# Mutating a minibinder against a TetR/AcrR family regulator

The target is a bacterial TetR/AcrR family transcriptional regulator: MNSKTKKTNQSKIILQAAFKCISTRGYANVSMREIADEAGVVLSQIHYYYKNKEGLFVEVIKLMMNDYLVEIEDHLKNGITPKEKISGLIIYFQEVLRGKPKLFRVLYDLSSMALWSETFSKLLSNLFSDVADLIDKYALNNITLKSNLSKYSSIAISRMIFGAMFGTAIQVILDPDEEKLPSALTSIELIFD

The starting minibinder has 85 residues: MSRFSSLSDEELLDEYYDLYDDADDRWGPLGLDRDPSSYEEAARELAELLTELKRRGVSASMKAEFIEFFDAMENDDFAEFLRSF

The target site combines the basic Arg33 and Lys53, a mixed surface of Met32, Val42, Leu43, Ser44, His47 and Tyr48, and a hydrophobic patch of Tyr27, Met113, Trp116 and Phe120. The binder meets it mainly with its acidic first helix and the following loop.

All structures and binding effects here come from computational prediction, not measurement. Each variant is made from the best design so far, the template, and compared with it. Mutated residues always belong to the binder.

## Tyr20 to Glu, Leu30 to Gln

Tyr20 rests against target His47, and the loop residue Leu30 sits in the hydrophobic patch. The variant underperforms in silico and has no reliable pose. Polar side chains probably suit these packing roles poorly, though either mutation could be responsible.

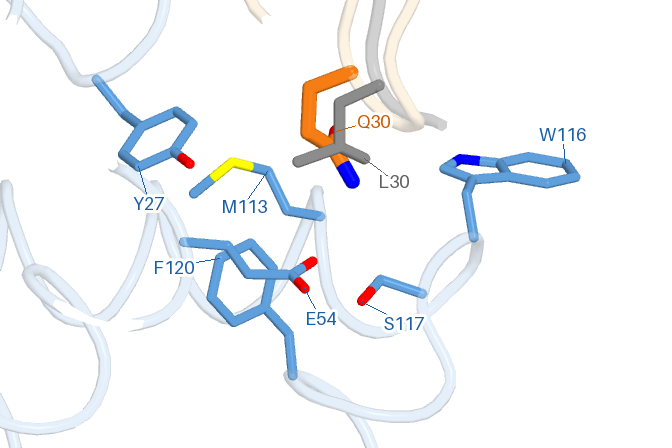
Leu30 to Gln, with the old side chain gray, the new one orange and target residues, including Tyr27, Met113, Trp116 and Phe120, blue. Each close-up shows one of several predicted models, with close polar atoms joined by dashes; a bond that most other predictions lack is treated as absent in the text.

## Asp14 to Glu, Tyr17 to Leu

In helix 1, Asp14 forms a salt bridge with target Arg33 and a hydrogen bond to the Leu43 backbone, while Tyr17 covers target Leu43, Ser44 and His47. The pair is predicted to be tolerated without gain, so the template stays.

Glu14 trades the salt bridge for packing on target Val42 and Leu43 and hydrogen bonds to Ser44. Leu17 keeps the tyrosine's partners, suggesting the ring is dispensable.

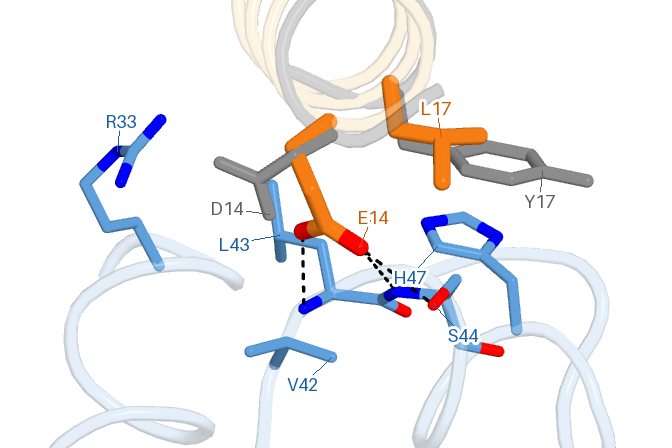
Asp14 to Glu and Tyr17 to Leu beside target Arg33, Val42, Leu43, Ser44 and His47.

## Asp14 to Tyr, Tyr17 to Val, Asp21 to Ile

Asp14 pairs with target Arg33, Tyr17 lies over Leu43, and Asp21 touches target Met32 while hydrogen bonding to His47. Replacing them is predicted to be severely damaging. No dependable pose emerges, plausibly because the carboxylates are gone and valine is short and poorly suited to helices.

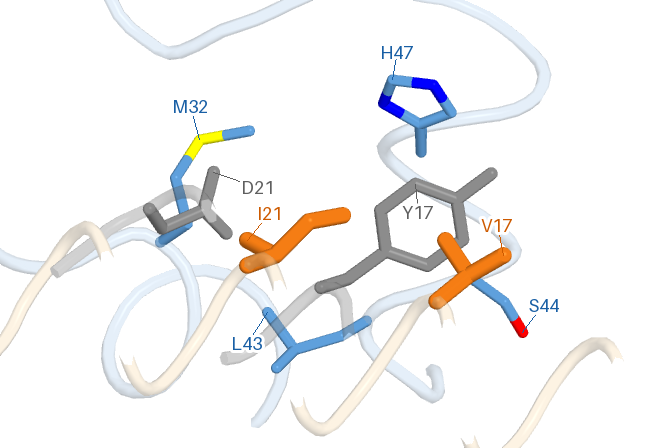
Asp21 to Ile and Tyr17 to Val near target Met32, Leu43, Ser44 and His47.

## Asp14 to Asn, Asp18 to Tyr, Asp21 to Gln

Asp14 and Asp18 both pair with target Arg33, and Asp21 bonds to His47. This variant underperforms badly in silico, and its placement is uncertain. Amides can still hydrogen bond, so lost charge is a likely cause, although tyrosine's bulk could also matter.

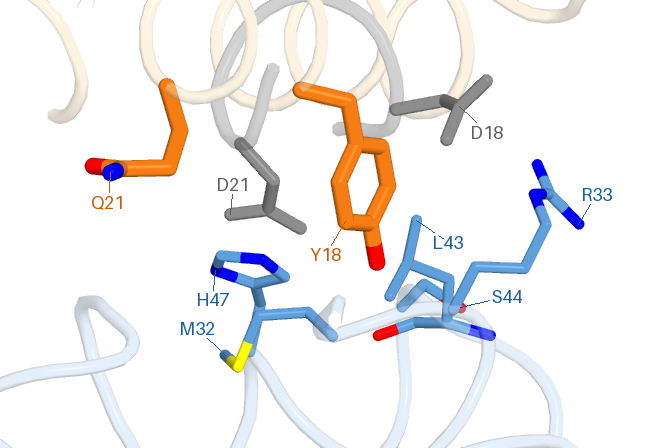
Asp21 to Gln and Asp18 to Tyr, overlaid on the template's pose, near target Met32, Arg33 and His47.

## Asp14 to Glu

Here only Asp14, the partner of target Arg33 and the Leu43 backbone, changes. The mutation is neutral in silico and is not kept. The longer side chain again leaves Arg33 and reaches target Val42 and Ser44, apparently an even exchange.

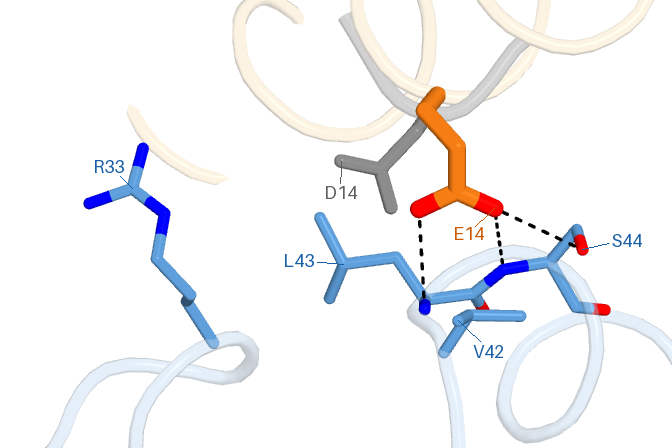
Asp14 to Glu among target Arg33, Val42, Leu43 and Ser44.

## Tyr17 to Ala, Leu30 to Phe, Met73 to Gln

Tyr17 covers target Leu43, Ser44 and His47, Leu30 occupies the hydrophobic patch, and Met73 in helix 3 grazes target Asn52 and Glu54. The predicted damage is large. With no trustworthy pose, one can only infer that alanine leaves a gap or that phenylalanine fits the patch poorly.

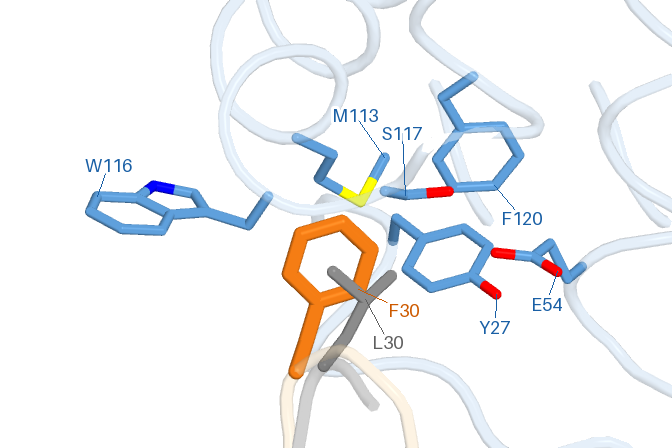
Leu30 to Phe, overlaid on the template's pose, by target Tyr27, Met113, Trp116 and Phe120.

## Asp14 to Glu, Tyr17 to Leu, Asp18 to Glu

Both aspartates engage target Arg33, with Tyr17 alongside on Leu43, Ser44 and His47. In silico the variant is about level with the template, which stays. Glu18 preserves the salt bridge and Leu17 the packing, suggesting that position 18 accepts an acid of either length.

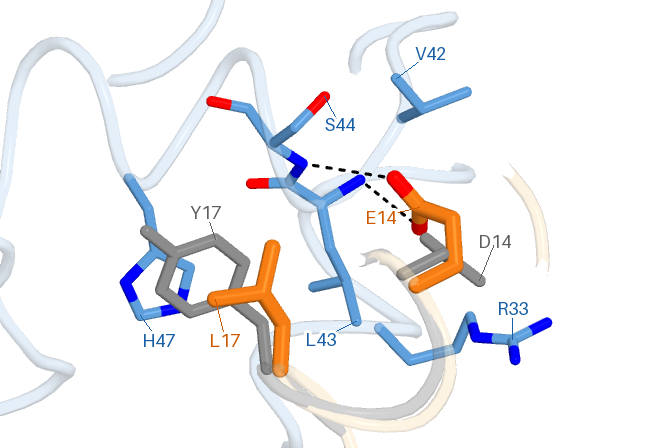
Asp14 to Glu and Tyr17 to Leu facing target Arg33, Leu43, Ser44 and His47.

## Asp18 to Gln, Tyr20 to Trp, Asp21 to Ser

Asp18 pairs with target Arg33, while Tyr20 and Asp21 both contact His47. The combination is predicted to be strongly damaging, with no convincing pose. Removing acids while adding a larger ring beside His47 may undermine the helix's fit.

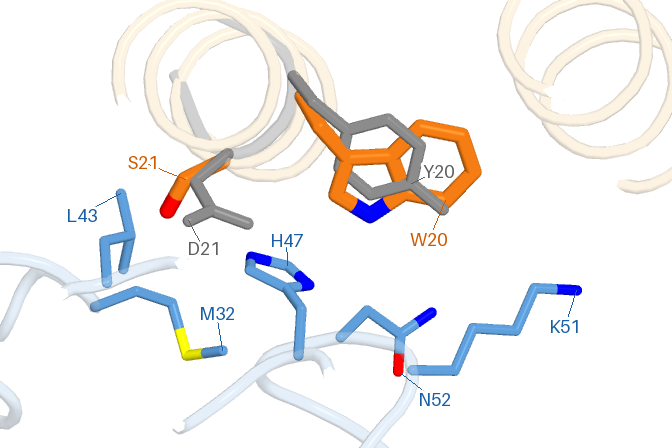
Tyr20 to Trp and Asp21 to Ser near target Met32, His47 and Lys51.

## Asp14 to Arg, Tyr17 to His, Met73 to Arg

On the target, Asp14 meets Arg33, Tyr17 covers Leu43, and Met73 skims Asn52 and Glu54. The variant underperforms by a wide margin in silico and cannot be placed reliably. Repulsion between Arg14 and target Arg33 is a reasonable suspect, though it is not tested alone.

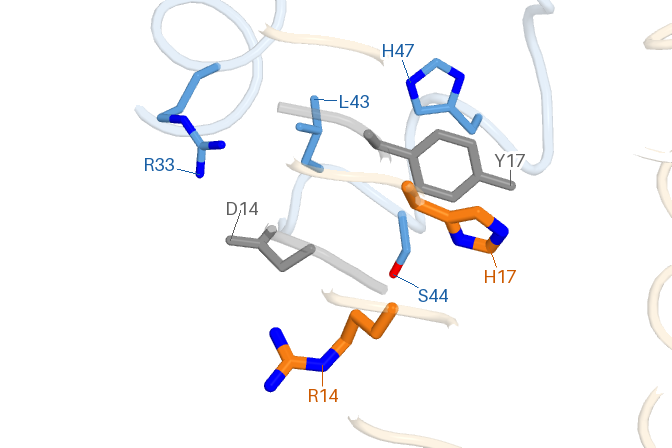
Tyr17 to His and Asp14 to Arg beside target Arg33, Leu43, Ser44 and His47.

## Tyr17 to Phe, Asp18 to Trp, Asp21 to Leu

Tyr17 and Asp21 share target His47, and Asp18 pairs with Arg33. Prediction marks this set as highly damaging, leaving the pose unresolved. Phenylalanine is a conservative swap, so the lost acids seem the likelier cause.

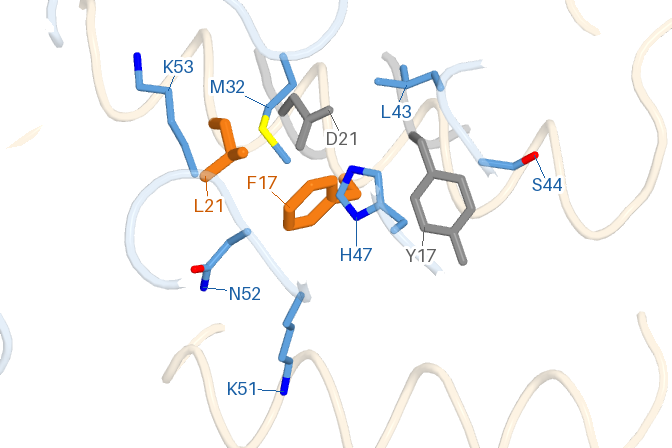
Tyr17 to Phe and Asp21 to Leu, overlaid on the template's pose, near target Met32, Leu43 and His47.

## Asp14 to Glu, Trp27 to Phe, Phe69 to Leu

Asp14 pairs with target Arg33, Trp27 in helix 1 has no lasting target contact, and Phe69 in helix 3 brushes target Lys51 and Asn52. The variant outperforms in silico and becomes the template.

Glu14 again bonds to target Ser44, Leu69 packs against Lys51, and Asp18 picks up Leu43, while Leu30 loses target Trp116. Since Glu14 alone is neutral, the gain probably involves one or both of the other mutations.

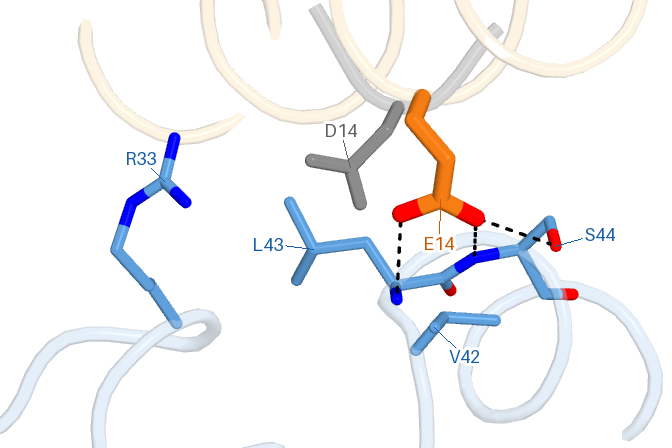
Asp14 to Glu next to target Arg33, Val42, Leu43 and Ser44.

## Tyr17 to Leu, Ala72 to Lys

Tyr17 still covers target Leu43, Ser44 and His47, while Ala72 in helix 3 hardly reaches Lys51 and Asn52. The pair is predicted to be advantageous and is carried forward.

Leu17 keeps those partners, and Lys72 lies against target Tyr48. Binder Leu69 gains target Ser44 and His47, and binder Met73 also gains His47, although Leu30 loses target Tyr27. Leu17 brings no gain in earlier combinations, so Lys72, perhaps helped by the room leucine leaves, may seat helix 3 more closely.

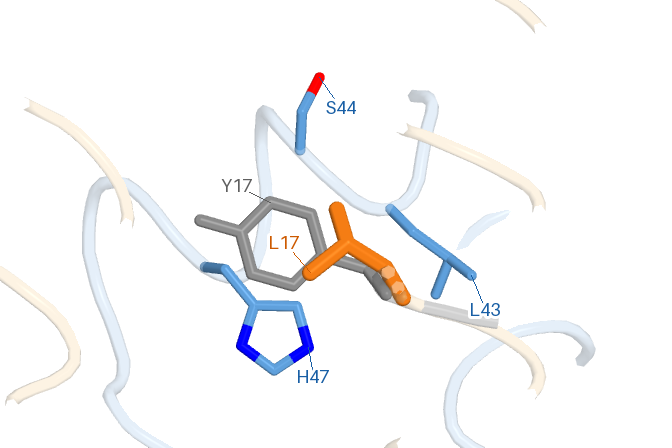
Tyr17 to Leu against target Leu43, Ser44 and His47.

## Leu46 to Ile, Ala47 to Arg, Phe85 to Leu

Leu46 and Ala47 in helix 2 and the terminal Phe85 make no persistent target contact. This variant outperforms the template in silico and replaces it. The new residues also stay off the target, and Glu14 stops packing against target Leu43, so the contacts do not explain the gain.

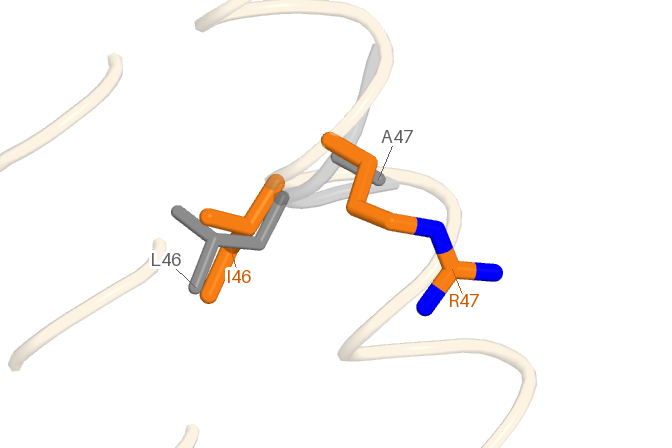
Leu46 to Ile and Ala47 to Arg, with no target residue close enough to draw.

## Ser6 to Ala, Tyr39 to Met, Ala79 to Val

These residues lie in a loop, helix 2 and helix 4 respectively, none steadily touching the target. The mutations are predicted to be tolerated but bring no benefit and are dropped. Their side chains likewise form no lasting target contacts.

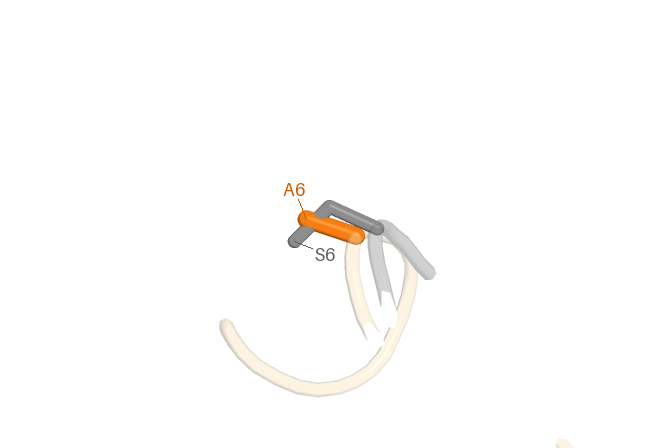
Ser6 to Ala, with no target residue within drawing range.

## Phe78 to Met

Phe78 in helix 4 has no stable target partner. The mutation is predicted to be advantageous and is kept. Met78 finds no partner either, and Lys72 loses a hydrogen bond to the backbone of target Tyr48. The contacts offer no explanation, though altered packing within the binder is possible.

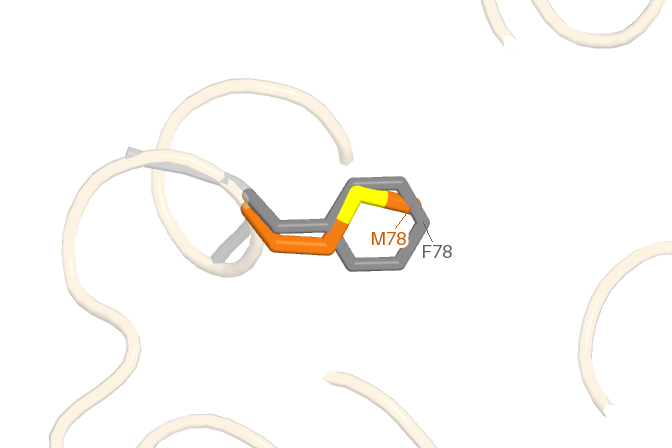
Phe78 to Met, with no target residue near enough to show.

## The final design and what the target wants

The Met78 variant is the best overall, far outperforming the start in silico with a confidently modelled interface: MSRFSSLSDEELLEEYLDLYDDADDRFGPLGLDRDPSSYEEAAREIRELLTELKRRGVSASMKAEFIELFDKMENDDMAEFLRSL

It carries Glu14, Leu17, Phe27, Ile46, Arg47, Leu69, Lys72, Met78 and Leu85.

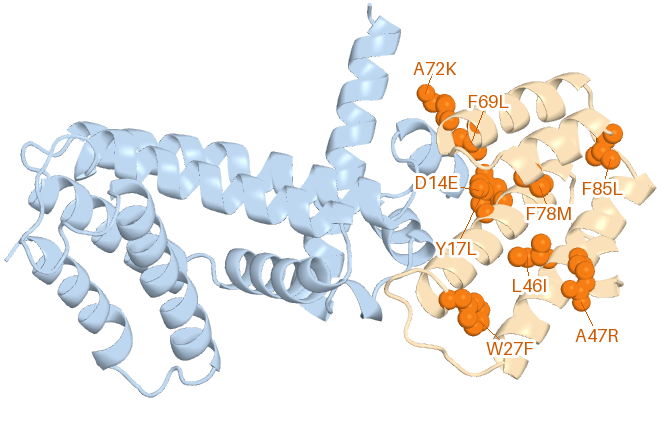
The final complex, with the target pale blue, the binder pale orange and mutated side chains as orange spheres.

The predictions favor an acidic face on helix 1: Asp or Glu at 14 by the target's Leu43 backbone, either acid at 18 for Arg33, Asp21 for His47 and Asp25 for Lys53. They also favor Leu or Tyr at 17 over target Leu43, Ser44 and His47, and leucine at 30 against Met113, Trp116 and Phe120.

In the best model, helix 3 adds packing through Phe66, Leu69, Lys72 and Met73 around target Ser44, His47 and Tyr48, and binder Glu74 pairs with target Lys51. Positions away from the interface can also improve predicted binding.

The predictions disfavor removing the acids at 14, 18 and 21, putting Ala, Val or His at 17, and replacing Tyr20 or Leu30. These warnings all come from combined mutations, so each individual cost remains uncertain.